User: The target is a putative transposase from Rhodoferax antarcticus.

Target sequence: MHPGCNIDQVYLCREPIDFRKAINGLSALVEQELGLSPFASALYVFTNRRHTQLKALYWHRNGFCLWQKRLEADQFAWPVDAKAPTASCSLHEFGWLLEGFDLSKNTPHKTLNFARVS

Starting minibinder: GLEALENAGNLIFPPVLFAPPGEGEKFIYEPKNPFTEEEVEYGIEYIRTFSPEDKAAAKRGLEQMVKSTDNPEIKRQFRRLIKAAEQ

This is the structural model for those sequences.
Amino acid sequence: MHPGCNIDQVYLCREPIDFRKAINGLSALVEQELGLSPFASALYVFTNRRHTQLKALYWHRNGFCLWQKRLEADQFAWPVDAKAPTASCSLHEFGWLLEGFDLSKNTPHKTLNFARVS
Amino acid sequence: GLEALENAGNLIFPPVLFAPPGEGEKFIYEPKNPFTEEEVEYGIEYIRTFSPEDKAAAKRGLEQMVKSTDNPEIKRQFRRLIKAAEQ
Repeated sequence: MHPGCNIDQVYLCREPIDFRKAINGLSALVEQELGLSPFASALYVFTNRRHTQLKALYWHRNGFCLWQKRLEADQFAWPVDAKAPTASCSLHEFGWLLEGFDLSKNTPHKTLNFARVS
Repeated sequence: GLEALENAGNLIFPPVLFAPPGEGEKFIYEPKNPFTEEEVEYGIEYIRTFSPEDKAAAKRGLEQMVKSTDNPEIKRQFRRLIKAAEQ
């Protein structure tokens, strides 16, 4: 059995966050603001106001992981056009975001789902 | 980076642990408890399958984790994995 180690879903948090938040602050944000479990088989992704940095939070077996990427001269093409607090995508689509691809402009072939757990 | 996340389901340790941060990247892992001996032995054997380039990368990532980890038993376990990467 693979105890939730696969990333089934990527959730991109639409609103910028205070980048002083680390694992404890971001896991609380997932529960309190997104209404999702930070222990799910999911990657929760956040950006700063300038979209120049990204933090990706996930649970792996016995602990939280936080991966961070900063762009020196460029910005992430963040999905800002939604009513929901998150956009969802596949891990492969997340790879495209990391390369600067704008998922919202190119999504006639891929649907961004805003994952607000009702 | 991303390839490590895509392979996470098969590994006891988070795969980004073995891939050092690239330019402009940082990785933090906060395990809640020390690993079992079986888990450490699995990690050692896994690292032994790495190419020399991947072993060097894993060593760099694990060294960062030793610096950021507060639990001395977990530090010792990471150092055992570093030894495997050095062989």

All structures and binding outcomes here are predicted, not measured.

The first round makes F13->Y, K26->L and F27->Q in the binder. The backbones of F13 and K26 hydrogen-bond to target H60 and Q68 respectively, and F27 rests against target C65 and W67. Good idea or bad idea?

Expert: Bad idea; predicted binding drops sharply, and no reliable pose emerges. Losing the aromatic ring at 27 may matter, but the three substitutions cannot be separated. The starting design remains the parent sequence.

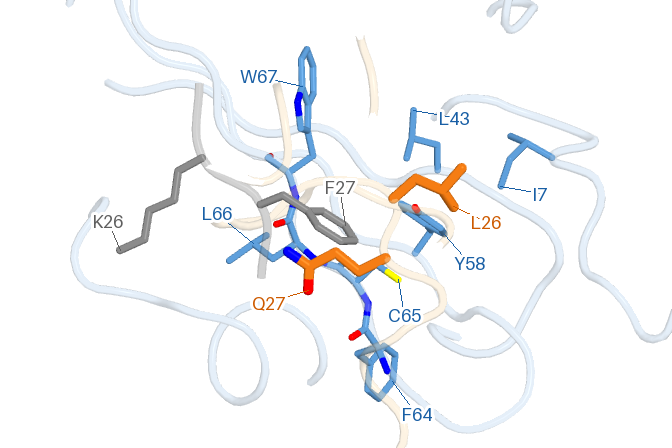
F27->Q and K26->L overlaid on the parent pose near target C65, L66 and W67, with old side chains gray, new ones orange and target residues blue. In every panel, a dashed line is a polar contact in that particular model; the discussion ignores those that don't recur across predictions.

User: Binder E25 lies against target W67 and K69 and forms a salt bridge with the lysine. What would you anticipate from E25->R?

Expert: A steep decline in predicted binding, with no dependable placement. Arginine puts a positive charge beside target K69, probably turning attraction into repulsion.

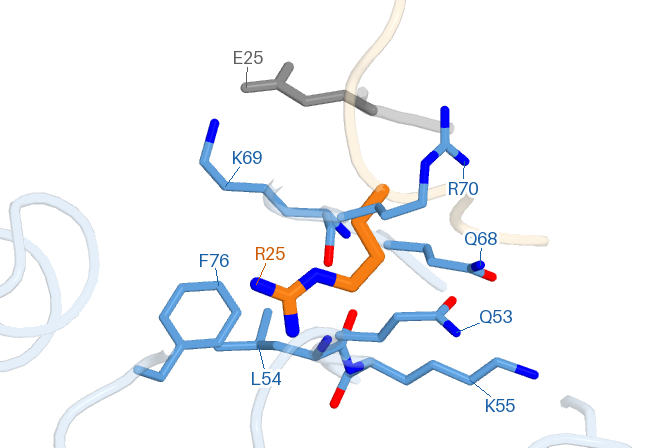
E25->R overlaid on the parent pose near target Q68, K69 and R70.

User: Binder F13 bonds to target H60 through its backbone. Should I be worried about F13->Q?

Expert: Yes, binding is predicted to worsen. Q13 makes no lasting contact and the binder shifts, separating its L11, I12 and P14 from target H60, R61 and C65 respectively. The phenylalanine may help shape this loop.

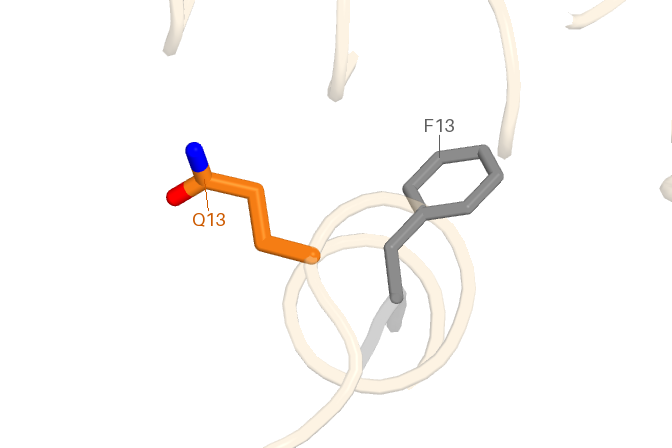
F13->Q, with the parent overlaid on the new pose and no target residue near enough to draw.

User: Binder P14 sits against target H60 and C65, and V16 grazes target Y58. Binder E30 touches target I23 and pairs backbones with F64. Estimate the effect of P14->W, V16->L and E30->N.

Expert: They likely impair binding severely, as the prediction finds no convincing pose. Bulky tryptophan may not fit where the compact proline sits, though any of the three could contribute.

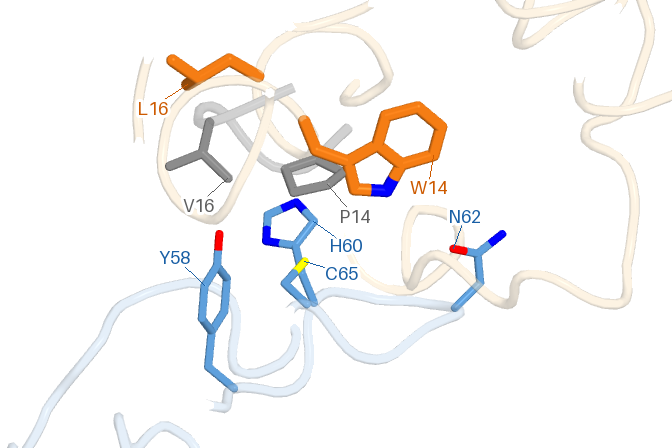
P14->W and V16->L overlaid on the parent pose near target Y58, H60 and C65.

User: Binder I12 leans on target R61, and its backbone bonds to target H60. Tell me plainly whether I12->H helps or harms.

Expert: It helps predicted binding. H12 contacts target R61 and N62 and hydrogen-bonds to N62, while binder G9 gains a backbone bond to R61. A polar ring plausibly suits this polar target loop. I12->H enters the parent sequence.

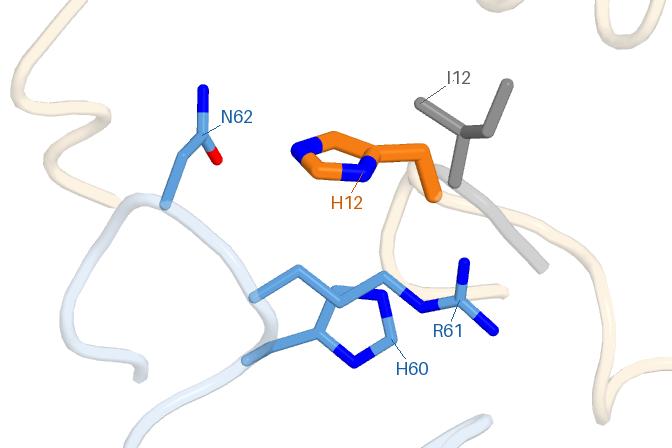
I12->H beside target H60, R61 and N62.

User: E25->L replaces the binder glutamate that meets target W67 and K69. Good idea or bad?

Expert: Bad; modelled binding falls a long way, leaving no trustworthy pose. Leucine brings no repelling charge, so losing the salt bridge may be damaging enough by itself.

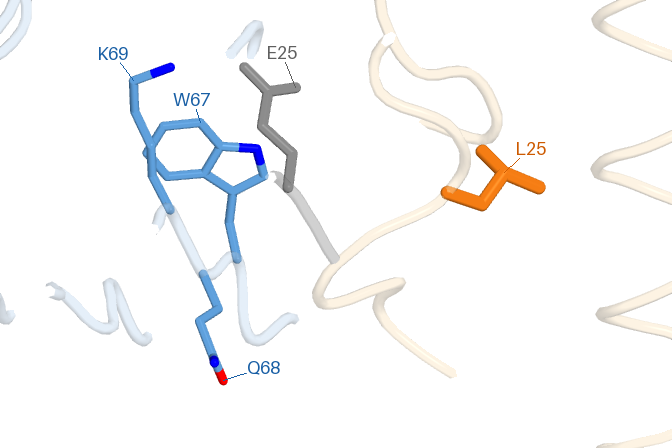
E25->L overlaid on the parent pose near target W67, Q68 and K69.

User: Binder L5 currently has no stable contact, H12 engages target R61 and N62, and K26 pairs backbones with target Q68. What do you expect from L5->Q, H12->I and K26->V?

Expert: A large predicted decline, with the binder's position unresolved. Histidine's hydrogen bond is removed, but nothing here isolates the responsible substitution.

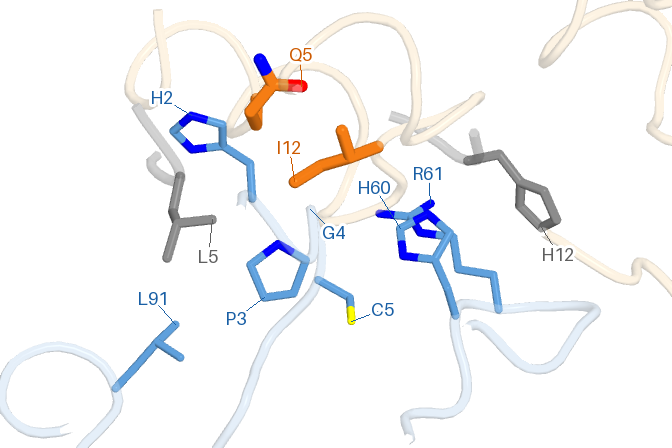
H12->I and L5->Q overlaid on the parent pose near target H2, H60, R61 and L91.

User: The backbone of binder G9 bonds to target R61. Should G9->L worry me?

Expert: Yes, binding is predicted to worsen greatly. L9 reaches target I7, Y58 and L91, and binder L2 and L5 gain contacts too, but the pose moves. Glycine may permit a loop shape that leucine disfavors, outweighing the added packing.

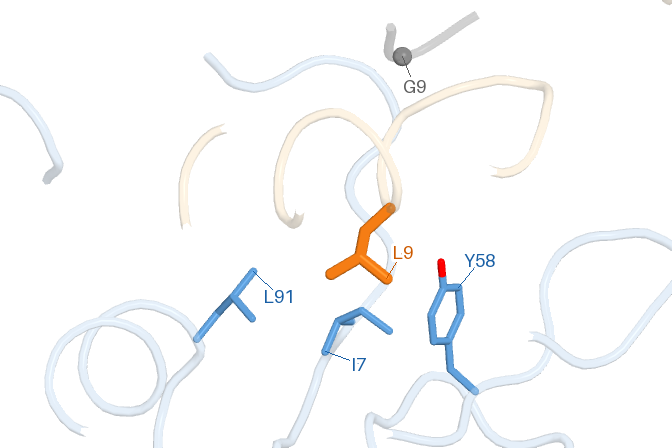
G9->L near target I7, Y58 and L91, with the parent overlaid on the new pose.

User: Binder P14 touches target H60 and C65, E25 bridges to target K69, and Y29 covers target G63 and C65. What is your estimate for P14->F, E25->D and Y29->F?

Expert: They likely impair binding badly; no credible complex is predicted. Aspartate keeps the charge but shortens its reach, F29 lacks a hydroxyl, and F14 loses proline's rigidity. Any of these could matter.

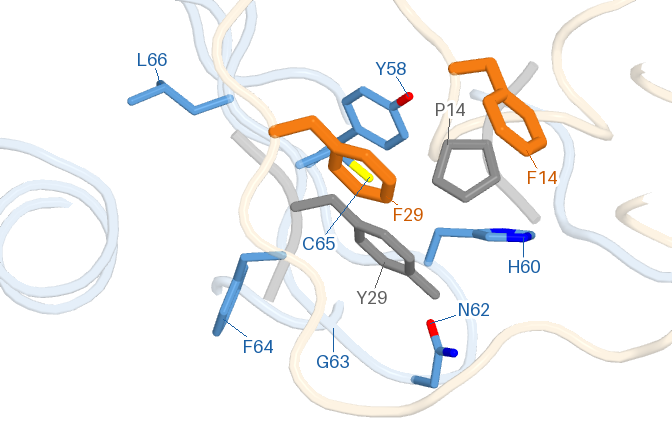
Y29->F and P14->F near target H60, N62, G63 and C65.

User: Take P14->F alone, at that same contact with target H60 and C65. Does it help or harm?

Expert: It harms predicted binding greatly. F14 finds no stable partner and the pose shifts. Binder G9 loses its bond to target R61, although binder E39 gains a salt bridge there. Proline probably both fits this spot and braces the loop.

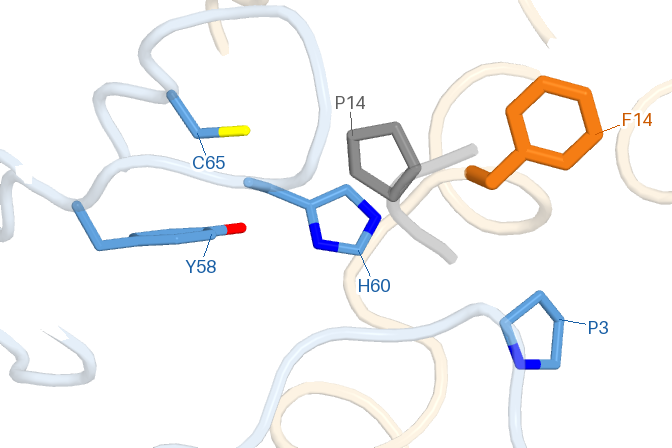
P14->F near target Y58, H60 and C65.

User: Binder H12 touches target R61 and hydrogen-bonds to N62. Is H12->Q a good idea?

Expert: No, computed binding drops. Q12 keeps the contact with target R61 but not with N62. In this parent sequence, polarity alone seems unable to replace histidine's geometry.

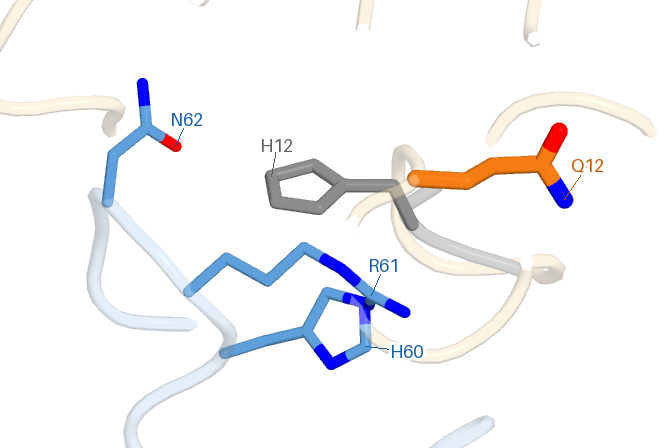
H12->Q beside target H60, R61 and N62.

User: Binder A4 has no regular partner, E25 bridges to target K69, and I28 meets target L66 through both backbone and side chain. What would you anticipate from A4->S, E25->Y and I28->F?

Expert: A major decline in predicted binding, without a reliable pose. Losing the salt bridge fits the earlier results at 25, though the other substitutions may add to the damage.

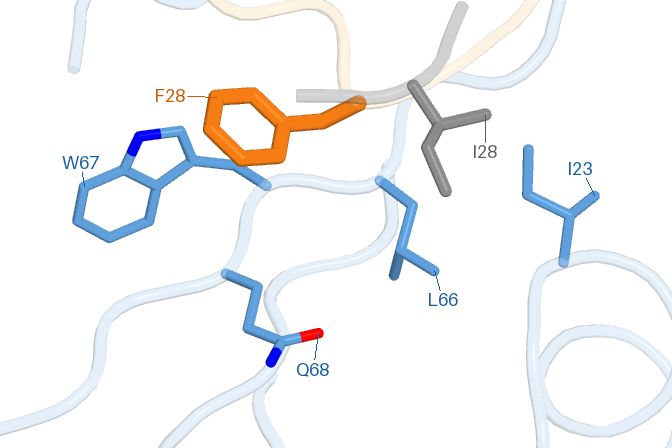
I28->F overlaid on the parent pose near target I23 and L66.

User: P15, in the binder's loop, rests on target G4. Should I worry about P15->A?

Expert: Yes, predicted binding becomes much weaker. A15 holds no contact and the pose slides, with binder G9 losing its bond to target R61, and binder P14 and I28 their packing against target C65 and L66. This second proline may also stiffen the loop.

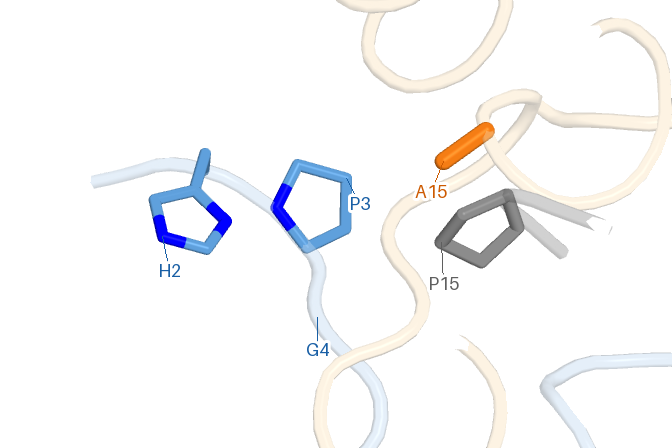
P15->A near target H2, P3 and G4.

User: E6, in the binder's first helix, currently holds no contact, and V16 only brushes target M1, H2, Y58 and W67. Binder K32 touches target W59 and N62, pairing backbones with the latter. Estimate the effect of E6->F, V16->Q and K32->R.

Expert: They are predicted to improve binding. F6 nestles among target L43, Y58, W67, L91 and F94, Q16 hydrogen-bonds to target Y58, and R32 retains the W59 contact and backbone pairing. Binder L2 also reaches target F94 and L98, while E25 loses its packing against target K69.

Covering a hydrophobic patch with an aromatic ring is a plausible reason for the gain, but no substitution is tested alone. All three join the parent sequence.

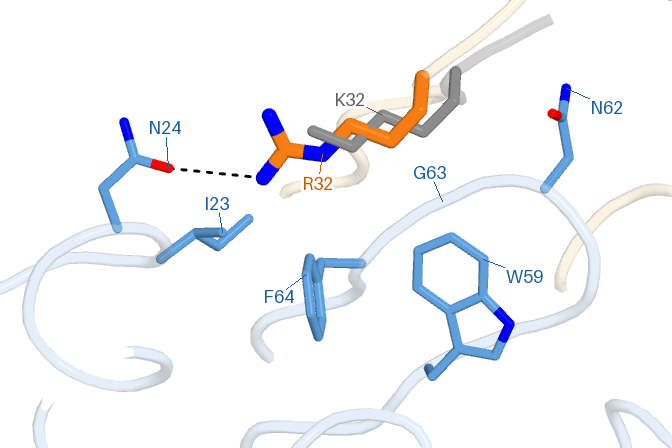
K32->R beside target W59, N62 and F64.

User: Binder L5 now grazes target Y58, and H12 hydrogen-bonds to target R61. E30, on the binder's strand, meets target I23 and pairs backbones with F64. Do L5->Q, H12->I and E30->L help or harm?

Expert: They help predicted binding, and all three enter the parent sequence. Q5 and I12 make only glancing contact, while L30 keeps both of glutamate's interactions. Binder Y29 gains a hydrogen bond to target N62 and binder E39 a salt bridge to target R61, though binder L2 and I28 lose some packing.

Leucine plausibly suits the nonpolar target I23 better than a charged residue does. L5->Q and H12->I fare poorly alongside K26->V, which casts suspicion on the valine, but the parent sequences differ too.

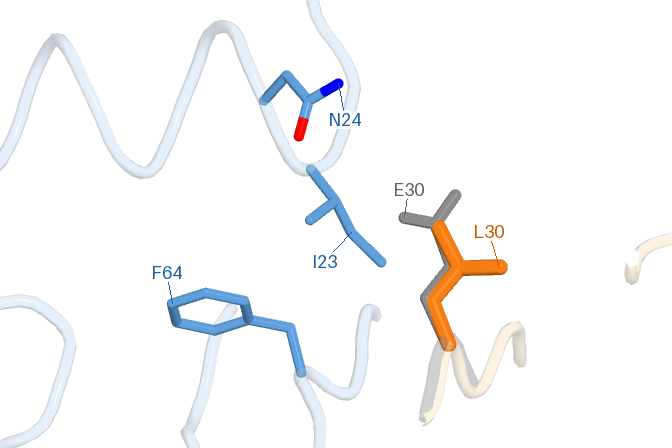
E30->L beside target I23, N24 and F64.

User: Binder Y29 hydrogen-bonds to target N62 and lies over G63 and C65. Is Y29->W a good or bad idea?

Expert: Bad; modelled binding falls steeply, with no settled pose. The larger ring lacks tyrosine's hydroxyl and may crowd the paired strands.

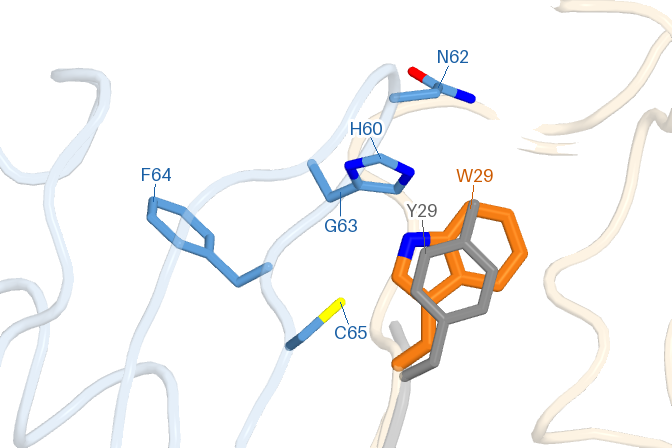
Y29->W near target N62, G63 and C65.

User: Binder E3 touches target L91, R32 meets target W59 and N62, and F35 leans on N62. What would you anticipate from E3->L, R32->E and F35->Y?

Expert: A large predicted decline, with no convincing complex. Glutamate may suit the aromatic face of target W59 less well than arginine, but the charge reversal is not isolated.

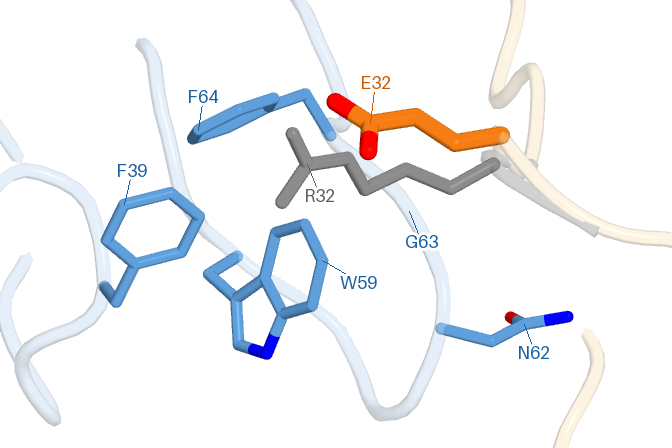
R32->E overlaid on the parent pose near target F39, W59 and N62.

User: Binder L2 contacts target F94 and L98, P14 sits on target H60 and C65, and R32 meets target W59 and N62. Should L2->F, P14->S and R32->M worry me?

Expert: Yes, binding is predicted to worsen greatly. F2 and M32 keep the old contacts, with M32 adding target F64, but S14 disengages and binder L11 loses its backbone bond to target H60. Losing proline is the likeliest cause, consistent with every other substitution at 14.

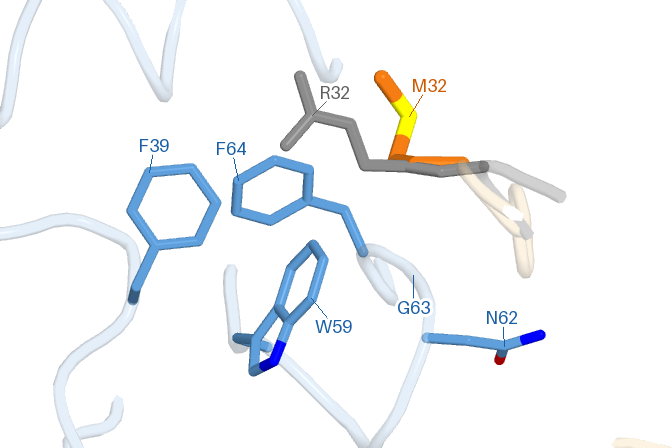
R32->M beside target W59, N62 and F64.

User: Binder L2 and F6 cover the hydrophobic patch around target F94, and R32 lies against target W59. Estimate the effect of L2->S, F6->L and R32->S.

Expert: They are expected to impair binding severely. Neither S2 nor L6 holds a contact, and S32 keeps only its backbone pairing with target N62. The smaller side chains probably leave both surfaces uncovered, though their separate costs are unknown.

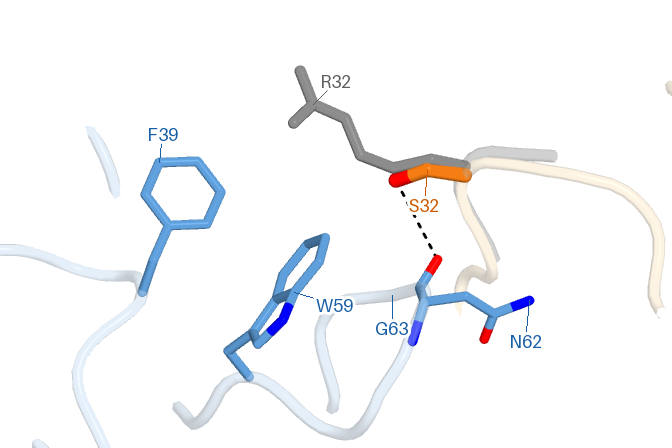
R32->S near target F39, W59 and N62.

User: Which design comes out best, and what does this target want from a binder?

Expert: The last parent sequence, predicted to bind far better than the start. It carries L5->Q, E6->F, V16->Q, E30->L and K32->R, with position 12 back to isoleucine.

Final sequence: GLEAQFNAGNLIFPPQLFAPPGEGEKFIYLPRNPFTEEEVEYGIEYIRTFSPEDKAAAKRGLEQMVKSTDNPEIKRQFRRLIKAAEQ

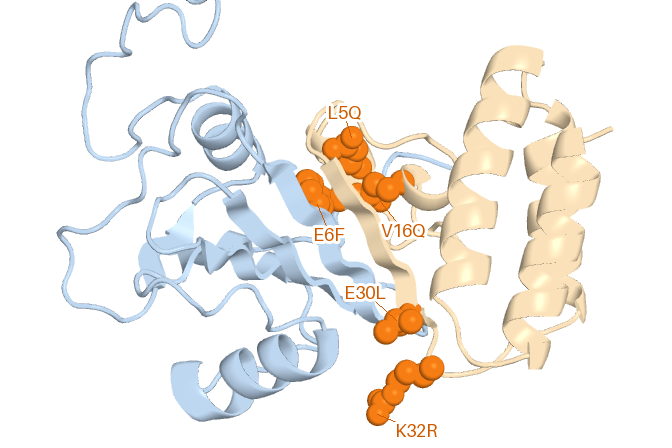
The final complex, with the target pale blue, the binder pale orange and side chains that differ from the start as orange spheres.

The predictions favor a binder strand whose backbone pairs with the target between N62 and R70. Along it, they favor glutamate at 25 for target K69, tyrosine at 29 beside target N62 and, less certainly, phenylalanine at 27 against target C65 and W67. The preceding binder loop does best with G9, F13, P14 and P15, which probably set its shape.

Grouped substitutions suggest that hydrophobic binder L2 and F6 suit the patch around target F94. They also support a hydrogen-bonding side chain at 16 for target Y58, leucine at 30 for target I23, and a long side chain such as arginine at 32 for target W59.

The predictions disfavor removing the negative charge at binder position 25, enlarging the ring at 29, adding bulk at 9 or replacing either proline at 14 and 15, even when new contacts appear in exchange.